# Replacements in a minibinder for a DUF7793 domain-containing protein

The target is a DUF7793 domain-containing protein from Gammaproteobacteria.

Target sequence: MEYDLNYCTIQHWDDDIALIEINDGIEIDATMAAELIHIANKELGSSFGILSNRINSYSLSFDAMAALANHENLAAVAIVVPSNKSRLLVDAQNFLISAIKKKPIKVFLDTTSATHWLKSTLQNKQNIPATTRQGLKTEE

Starting binder, a 71-residue minibinder: NDPDDKYQIKSLLKQVKEFSRAYGGKNPMDLDDFKVNDDDSFEEQVDEIYKLAKKVIANTGDPDFLAALNQ

Modelled complex:
Amino acid sequence: MEYDLNYCTIQHWDDDIALIEINDGIEIDATMAAELIHIANKELGSSFGILSNRINSYSLSFDAMAALANHENLAAVAIVVPSNKSRLLVDAQNFLISAIKKKPIKVFLDTTSATHWLKSTLQNKQNIPATTRQGLKTEE
Amino acid sequence: NDPDDKYQIKSLLKQVKEFSRAYGGKNPMDLDDFKVNDDDSFEEQVDEIYKLAKKVIANTGDPDFLAALNQ
Repeated sequence: MEYDLNYCTIQHWDDDIALIEINDGIEIDATMAAELIHIANKELGSSFGILSNRINSYSLSFDAMAALANHENLAAVAIVVPSNKSRLLVDAQNFLISAIKKKPIKVFLDTTSATHWLKSTLQNKQNIPATTRQGLKTEE
Repeated sequence: NDPDDKYQIKSLLKQVKEFSRAYGGKNPMDLDDFKVNDDDSFEEQVDEIYKLAKKVIANTGDPDFLAALNQ
């Protein structure tokens, strides 16, 4: 399922992960952040991840950063950047977000690595034991 | 410098200043007077703002957070 807002696209990527791409030249404010997170939350449920594919130049207001940090159902964020230059910028922004609320946020140079990290991180947050642990009196 | 780079630097600095105000009650460390040097490279300007953000975060009193984020 895919959503095309005026300022971004949102699609179901994998598992409980939304892929978000913000359009070029957008400044995401708190209202926009709340809207896009709400759509992802509605589609994916109570513990979901965002893969933010930063292919365009955009910015976030401080209030938008706070909305992301404080959203209880957004469990992890992976940010894919096209270069080490963009990585430096995003690292500084992530530092601020993490000070507001401790939440797994990590920067990647490719979507494959970001997806793997999100899957692992979301699985840990769901804290589902290996399903069918049988108390292993059977040897193996 | 690329006009987009200048926009991103300005936005990042604004985010740090607003964080300092909102977190609060701590004295803002002359942030109203803080400026980056427009003649520095993008990377140098980002690094300078990141150092500022670390100082701002340290004033909030969470050193474990700094250790976890920065090697």

All structures and binding effects here are model predictions, and experiments might show otherwise.

## Y7F

Does Y7F, in binder helix 1, favour or disfavour binding?

Result: It is predicted to do neither. Y7 packs against and hydrogen-bonds to the target's loop residue S59. Phenylalanine lacks the hydroxyl and loses that bond, but its ring lies against target Y58 and S59. Binder S11 picks up a bond to S59, while binder D4 loses one to target S57. The starting design remains the parent, the best design so far.

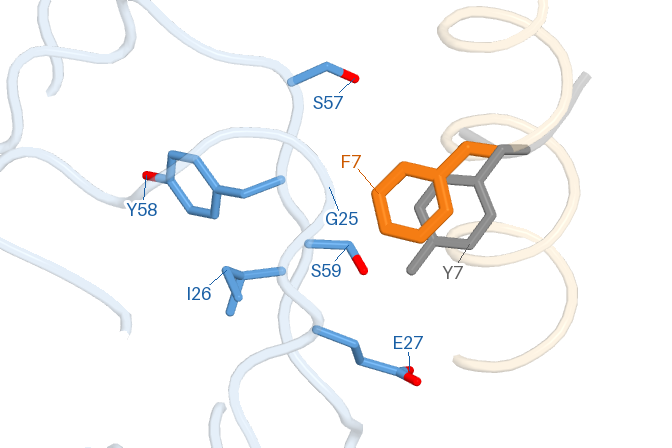
Y7F near target Y58 and S59, with the old side chain gray, the new one orange and target residues blue. Dashes in these pictures mark polar contacts in a single prediction; the description keeps to bonds found in a majority of the models.

## L66D

How does the L66D mutant bind compared with the parent?

Result: It is predicted to bind about as well. Neither leucine nor aspartate makes steady target contact from this helix 3 position, which probably explains why the charge is tolerated. The parent stays.

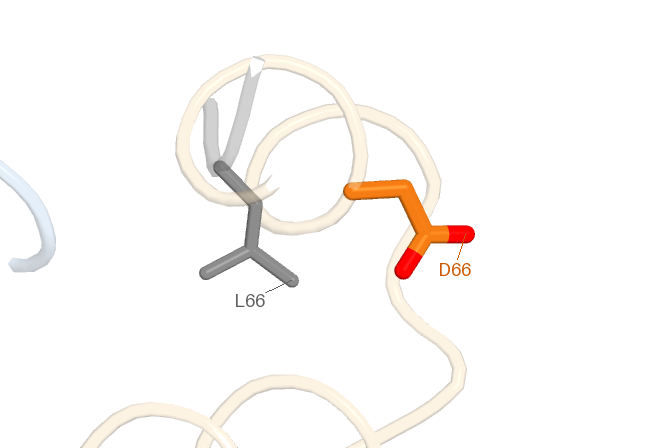
L66D, with the old binder laid onto the new pose and no target residue close enough to draw.

## A22K

Is binding enhanced by A22K, in helix 1?

Result: Yes, predicted binding is enhanced. Alanine and lysine both pack against target F62, so the contacts alone do not explain the gain. Lysine's longer chain may cover more of the ring, and its positive charge may suit the neighbouring target D63. This mutant becomes the parent.

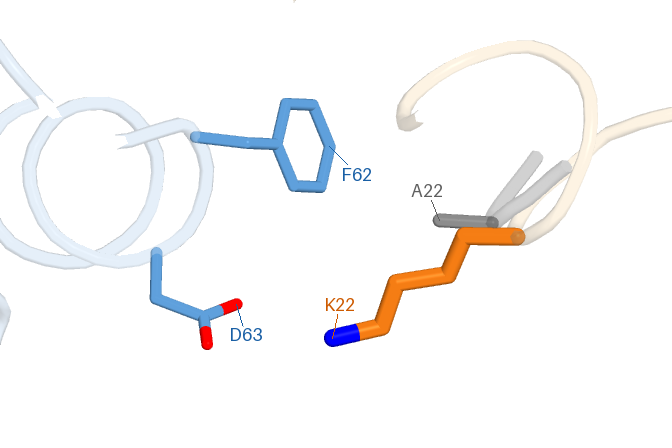
A22K beside target F62 and D63.

## Q15Y

How does Q15Y, in helix 1, change affinity?

Result: It probably leaves the computed affinity unchanged. Q15 hydrogen-bonds to the backbone of target L60 and touches M65. Tyrosine bonds to the backbone of target Q93 instead and spreads across S61, F62, M65, Q93 and L96. Meanwhile, binder L12, F19 and K22 lose contact with target Q93, A99 and F62, respectively, so gains and losses may cancel. The parent keeps Q15.

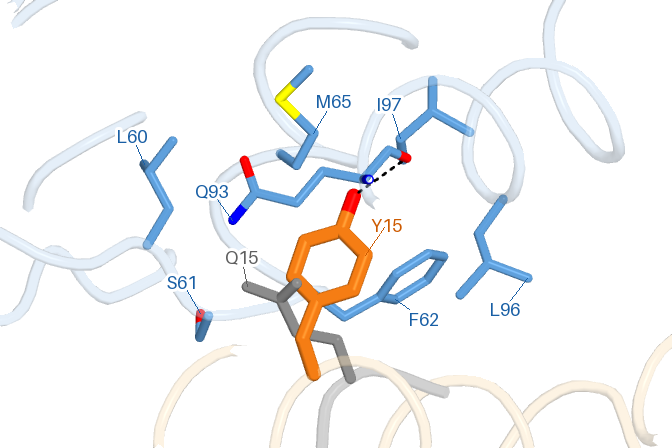
Q15Y among target L60, F62, M65, Q93 and L96.

## Y7V

Would Y7V hurt how the binder sticks to the target?

Result: No, the model suggests no real effect. Valine is short and nonpolar, and it gives up both the packing and the hydrogen bond with target S59. The ring, like the hydroxyl, appears dispensable. The parent is unchanged.

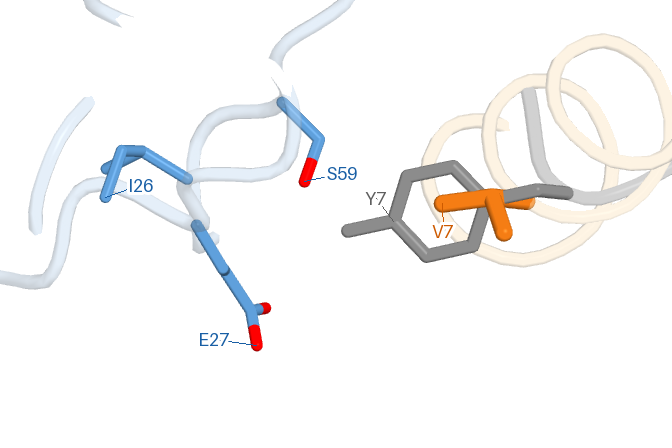
Y7V near target I26, E27 and S59.

## Y50K

Would Y50K, in helix 2, weaken the binder's grip?

Result: No, predicted binding holds steady. Y50 rests on A92 and F95 of a target helix. Lysine keeps only the F95 contact, presumably through its hydrocarbon stem, and elsewhere binder K14 forms a salt bridge with target E27. An aromatic ring seems optional here. The parent keeps Y50.

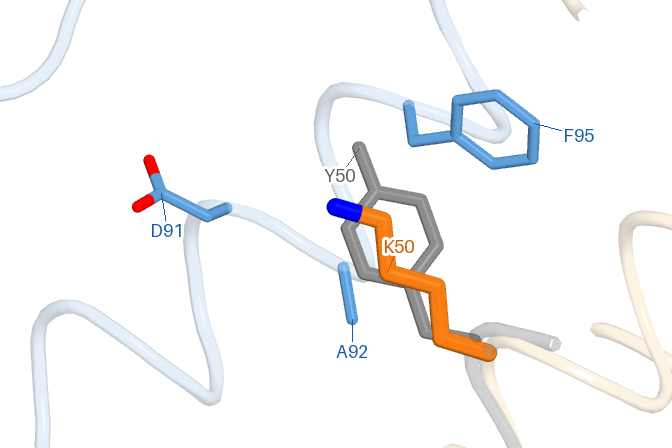
Y50K beside target D91, A92 and F95.

## E18T

Does E18T, in helix 1, favour or disfavour binding?

Result: It is expected to do neither. Glutamate and the shorter, uncharged threonine both touch target F62, suggesting that neither length nor negative charge matters much here. The replacement is not kept.

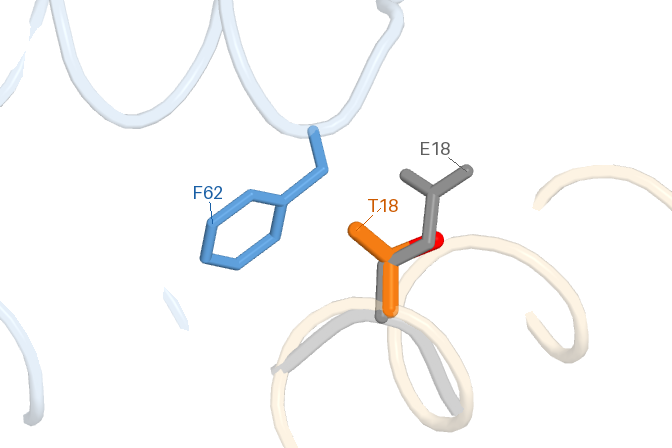
E18T beside target F62.

## F19V

How does the F19V mutant bind compared with the parent?

Result: It is predicted to bind more weakly. From helix 1, F19 reaches a hydrophobic patch formed by target F62, L96, A99 and I100. Valine touches only F62, and binder K22 loses its own contact with that ring. Although also nonpolar, valine is probably too small to cover the patch. The parent keeps F19.

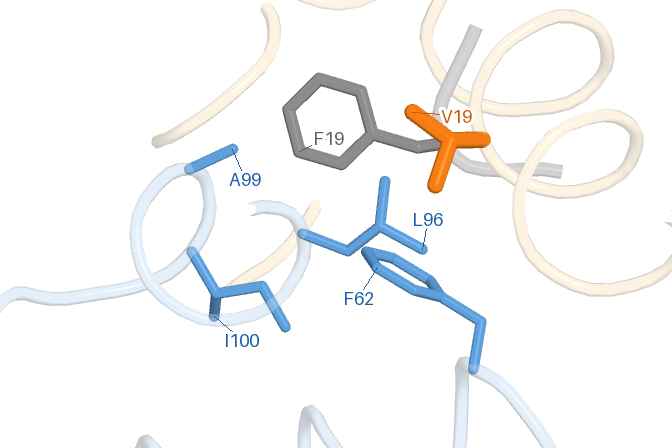
F19V facing target F62, L96, A99 and I100.

## I57S

Is binding enhanced by I57S, in helix 2?

Result: No, predicted binding is essentially unaltered. The small, polar serine still touches target F95, as isoleucine does. Binder Y50 gains contact with target D91, while binder A68 loses target A99. Hydrophobic bulk seems to add little at position 57, and the parent stays.

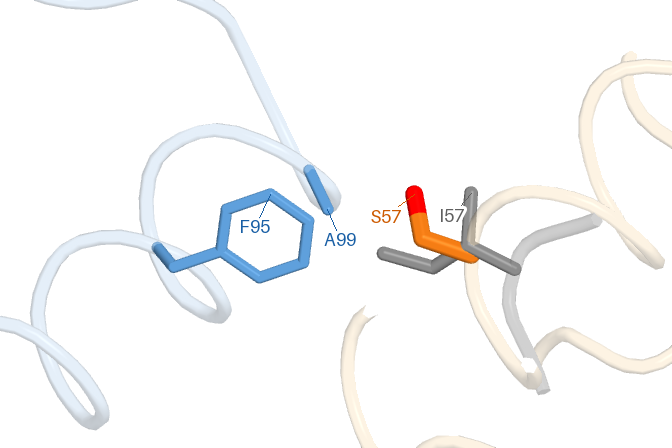
I57S near target F95 and A99.

## Y7I

How does Y7I change affinity?

Result: The modelled affinity probably stays the same. Isoleucine is larger than valine but likewise has no steady target contact, so tyrosine's interactions with target S59 disappear. Binder D4 also trades its hydrogen bond to target S57 for simple packing. These loop contacts appear to contribute little. The parent keeps Y7.

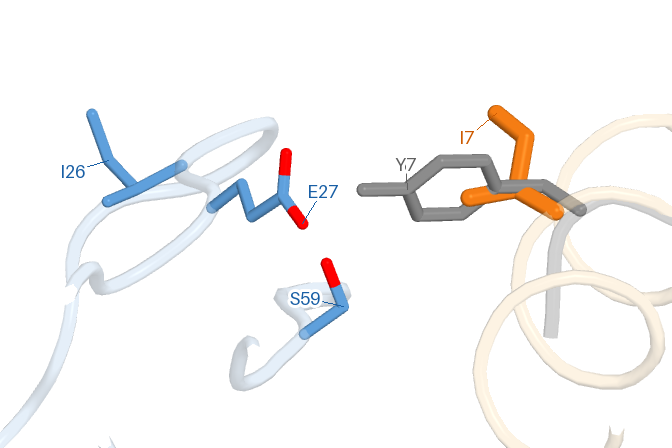
Y7I near target I26, E27 and S59.

## V16Y

Would V16Y, in helix 1, hurt how the binder sticks?

Result: Yes, it is predicted to hurt a great deal. V16 packs against target L96. Tyrosine retains that contact and adds a hydrogen bond to the backbone of target A92, but binder F19 loses target I100 and binder K54 loses target F95. A likely reading is that the ring crowds a space suited to valine and disturbs the surrounding packing, at a cost the new bond cannot repay. The parent keeps V16.

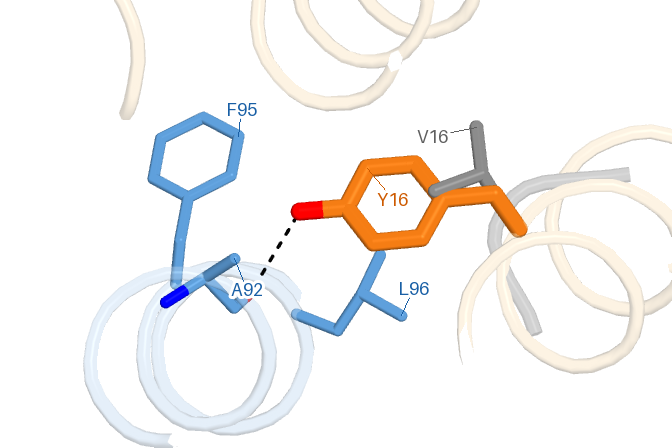
V16Y beside target A92, F95 and L96.

## L12F

Would L12F, in helix 1, weaken the binder's grip?

Result: No, it is predicted to improve it. Phenylalanine meets the same target residues as leucine, namely L89, A92 and Q93, and its broader side chain may fill that surface more completely. Binder Q15 also gains a hydrogen bond to Q93, while binder A53 draws back from target F95. This mutant, carrying A22K and L12F, becomes the parent.

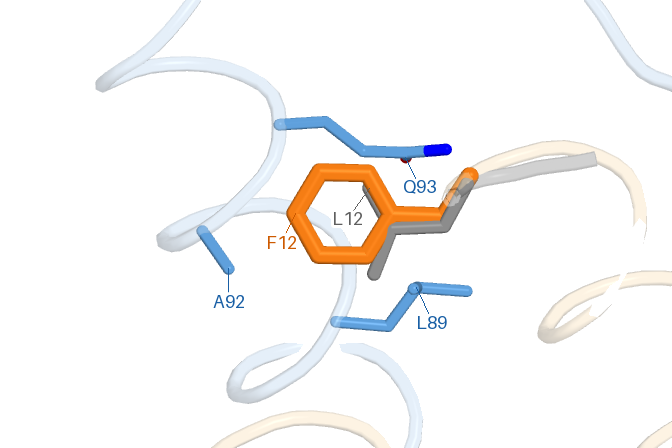
L12F against target L89, A92 and Q93.

## A53G

Does A53G, in helix 2, favour or disfavour binding?

Result: The prediction is that it does neither. In the current parent, A53 only grazes target F95, so removing its methyl group sacrifices little contact. Glycine tends to destabilize helices, but no cost shows here. The replacement is not kept.

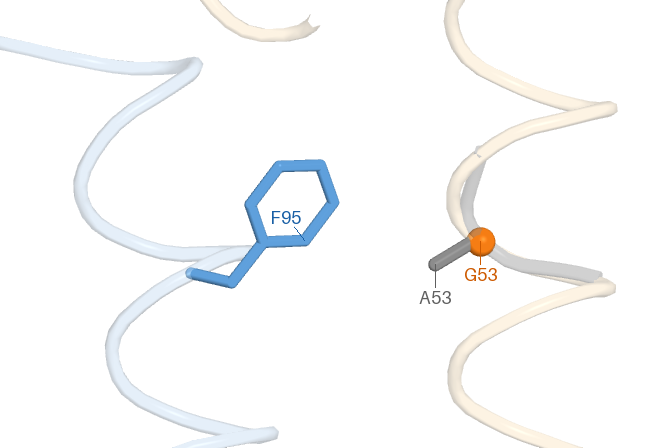
A53G near target F95.

## F42E

How does the F42E mutant bind compared with the parent?

Result: It is predicted to bind far more weakly. F42, in helix 2, packs against target K85 and L89. Glutamate loses L89 and only brushes K85, forming no salt bridge despite the opposite charges. Binder Y50 also loses target A92. The site probably needs a nonpolar surface against the leucine and the lysine's stem. The parent keeps F42.

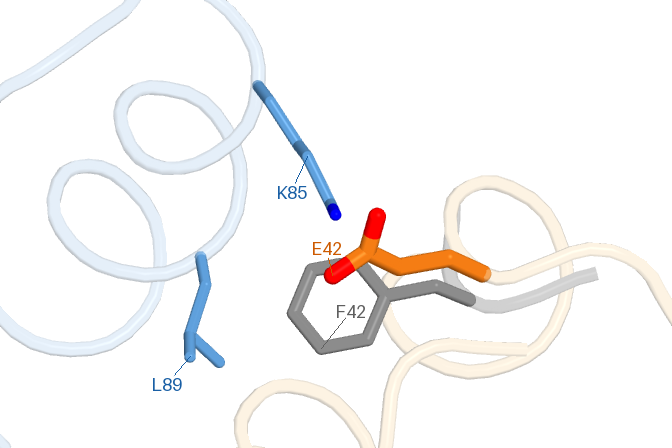
F42E beside target K85 and L89.

## Y50W

Is binding enhanced by Y50W?

Result: No, computed binding is essentially unaltered. The larger tryptophan keeps tyrosine's contacts with target A92 and F95 and extends to L88 and D91. Since lysine, with its smaller footprint, fares about the same, position 50 seems insensitive to how much surface it covers. The parent stays.

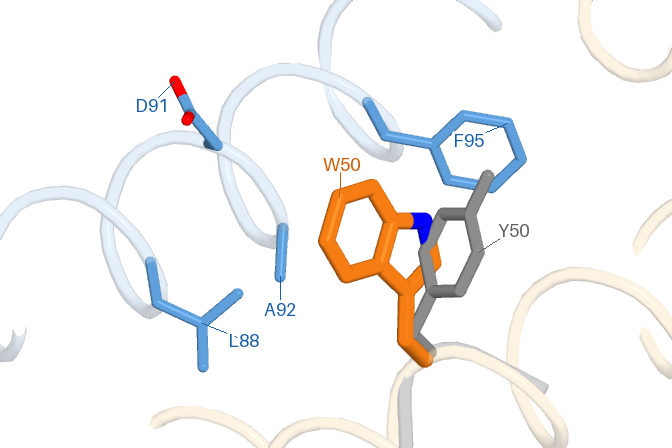
Y50W along target L88, D91, A92 and F95.

## Y7Q

How does Y7Q change affinity?

Result: It probably leaves the predicted affinity unchanged. Glutamine can form hydrogen bonds, yet it does not inherit tyrosine's bond to target S59 or find any lasting target partner. Binder D4 again loses its bond to target S57. Aromatic, aliphatic and polar side chains thus all seem acceptable at position 7. The parent keeps Y7.

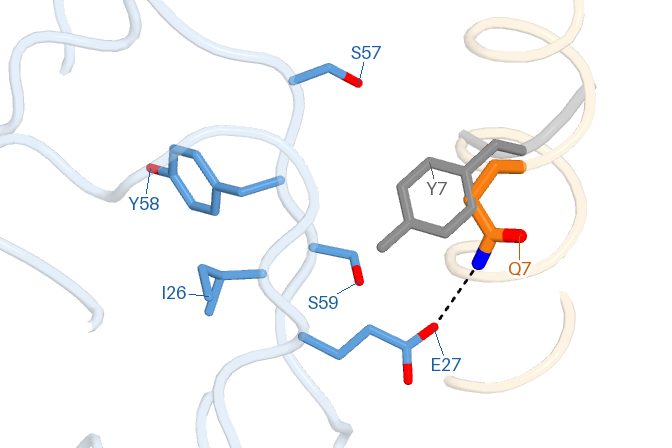
Y7Q near target S57, Y58 and S59.

## F65L

Would F65L, in helix 3, hurt how the binder sticks?

Result: No, it is actually expected to help. F65 packs against target A99, whereas leucine reaches both A99 and I100. Binder Y23 also comes to rest on I100. The smaller, more flexible side chain may fit this end of the target helix better than a flat ring. The Y23 contact also appears with L66D, without benefit, so it is unlikely to explain the gain alone. This mutant becomes the parent.

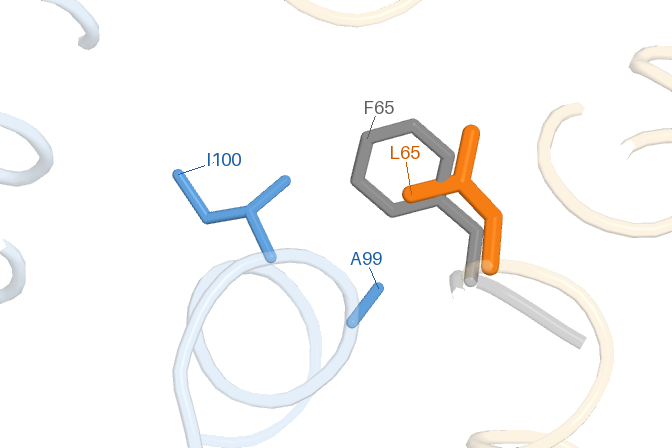
F65L against target A99 and I100.

## The best design

The best design combines A22K, L12F and F65L. It is predicted to bind far better than the starting design, and its interface is modelled with confidence.

Final sequence: NDPDDKYQIKSFLKQVKEFSRKYGGKNPMDLDDFKVNDDDSFEEQVDEIYKLAKKVIANTGDPDLLAALNQ

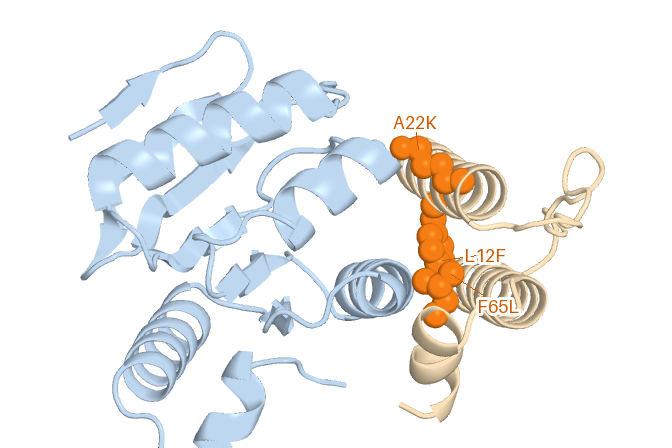
The final complex, with the target pale blue, the binder pale orange and the side chains that differ from the start as orange spheres.

## What this target wants from a binder

The predictions favour well-fitted nonpolar packing along the target's helical surface from K85 to I100, together with F62. Two binder phenylalanines appear to carry much of the interface: F42 against target K85 and L89, and F19 against F62, L96, A99 and I100.

Around them, the preferred size depends on the site. Binder position 12 favours phenylalanine over leucine against target L89, A92 and Q93, while position 65 favours leucine over phenylalanine against A99 and I100. Position 16 favours compact valine against target L96. Position 22 favours lysine over alanine, and in the final model that lysine lies on target F62 and forms a salt bridge with D63.

Binder positions 7, 15, 18, 50, 53, 57 and 66 accept the single replacements tried with little predicted effect, even when these add contacts. Binder Q8 hydrogen-bonds to target R54, S57 and the Y58 backbone, and binder D5 pairs with target K85, but neither is varied, so their importance is untested.

The predictions argue against shrinking F19, putting an acidic side chain in place of F42, or forcing a bulky ring into position 16.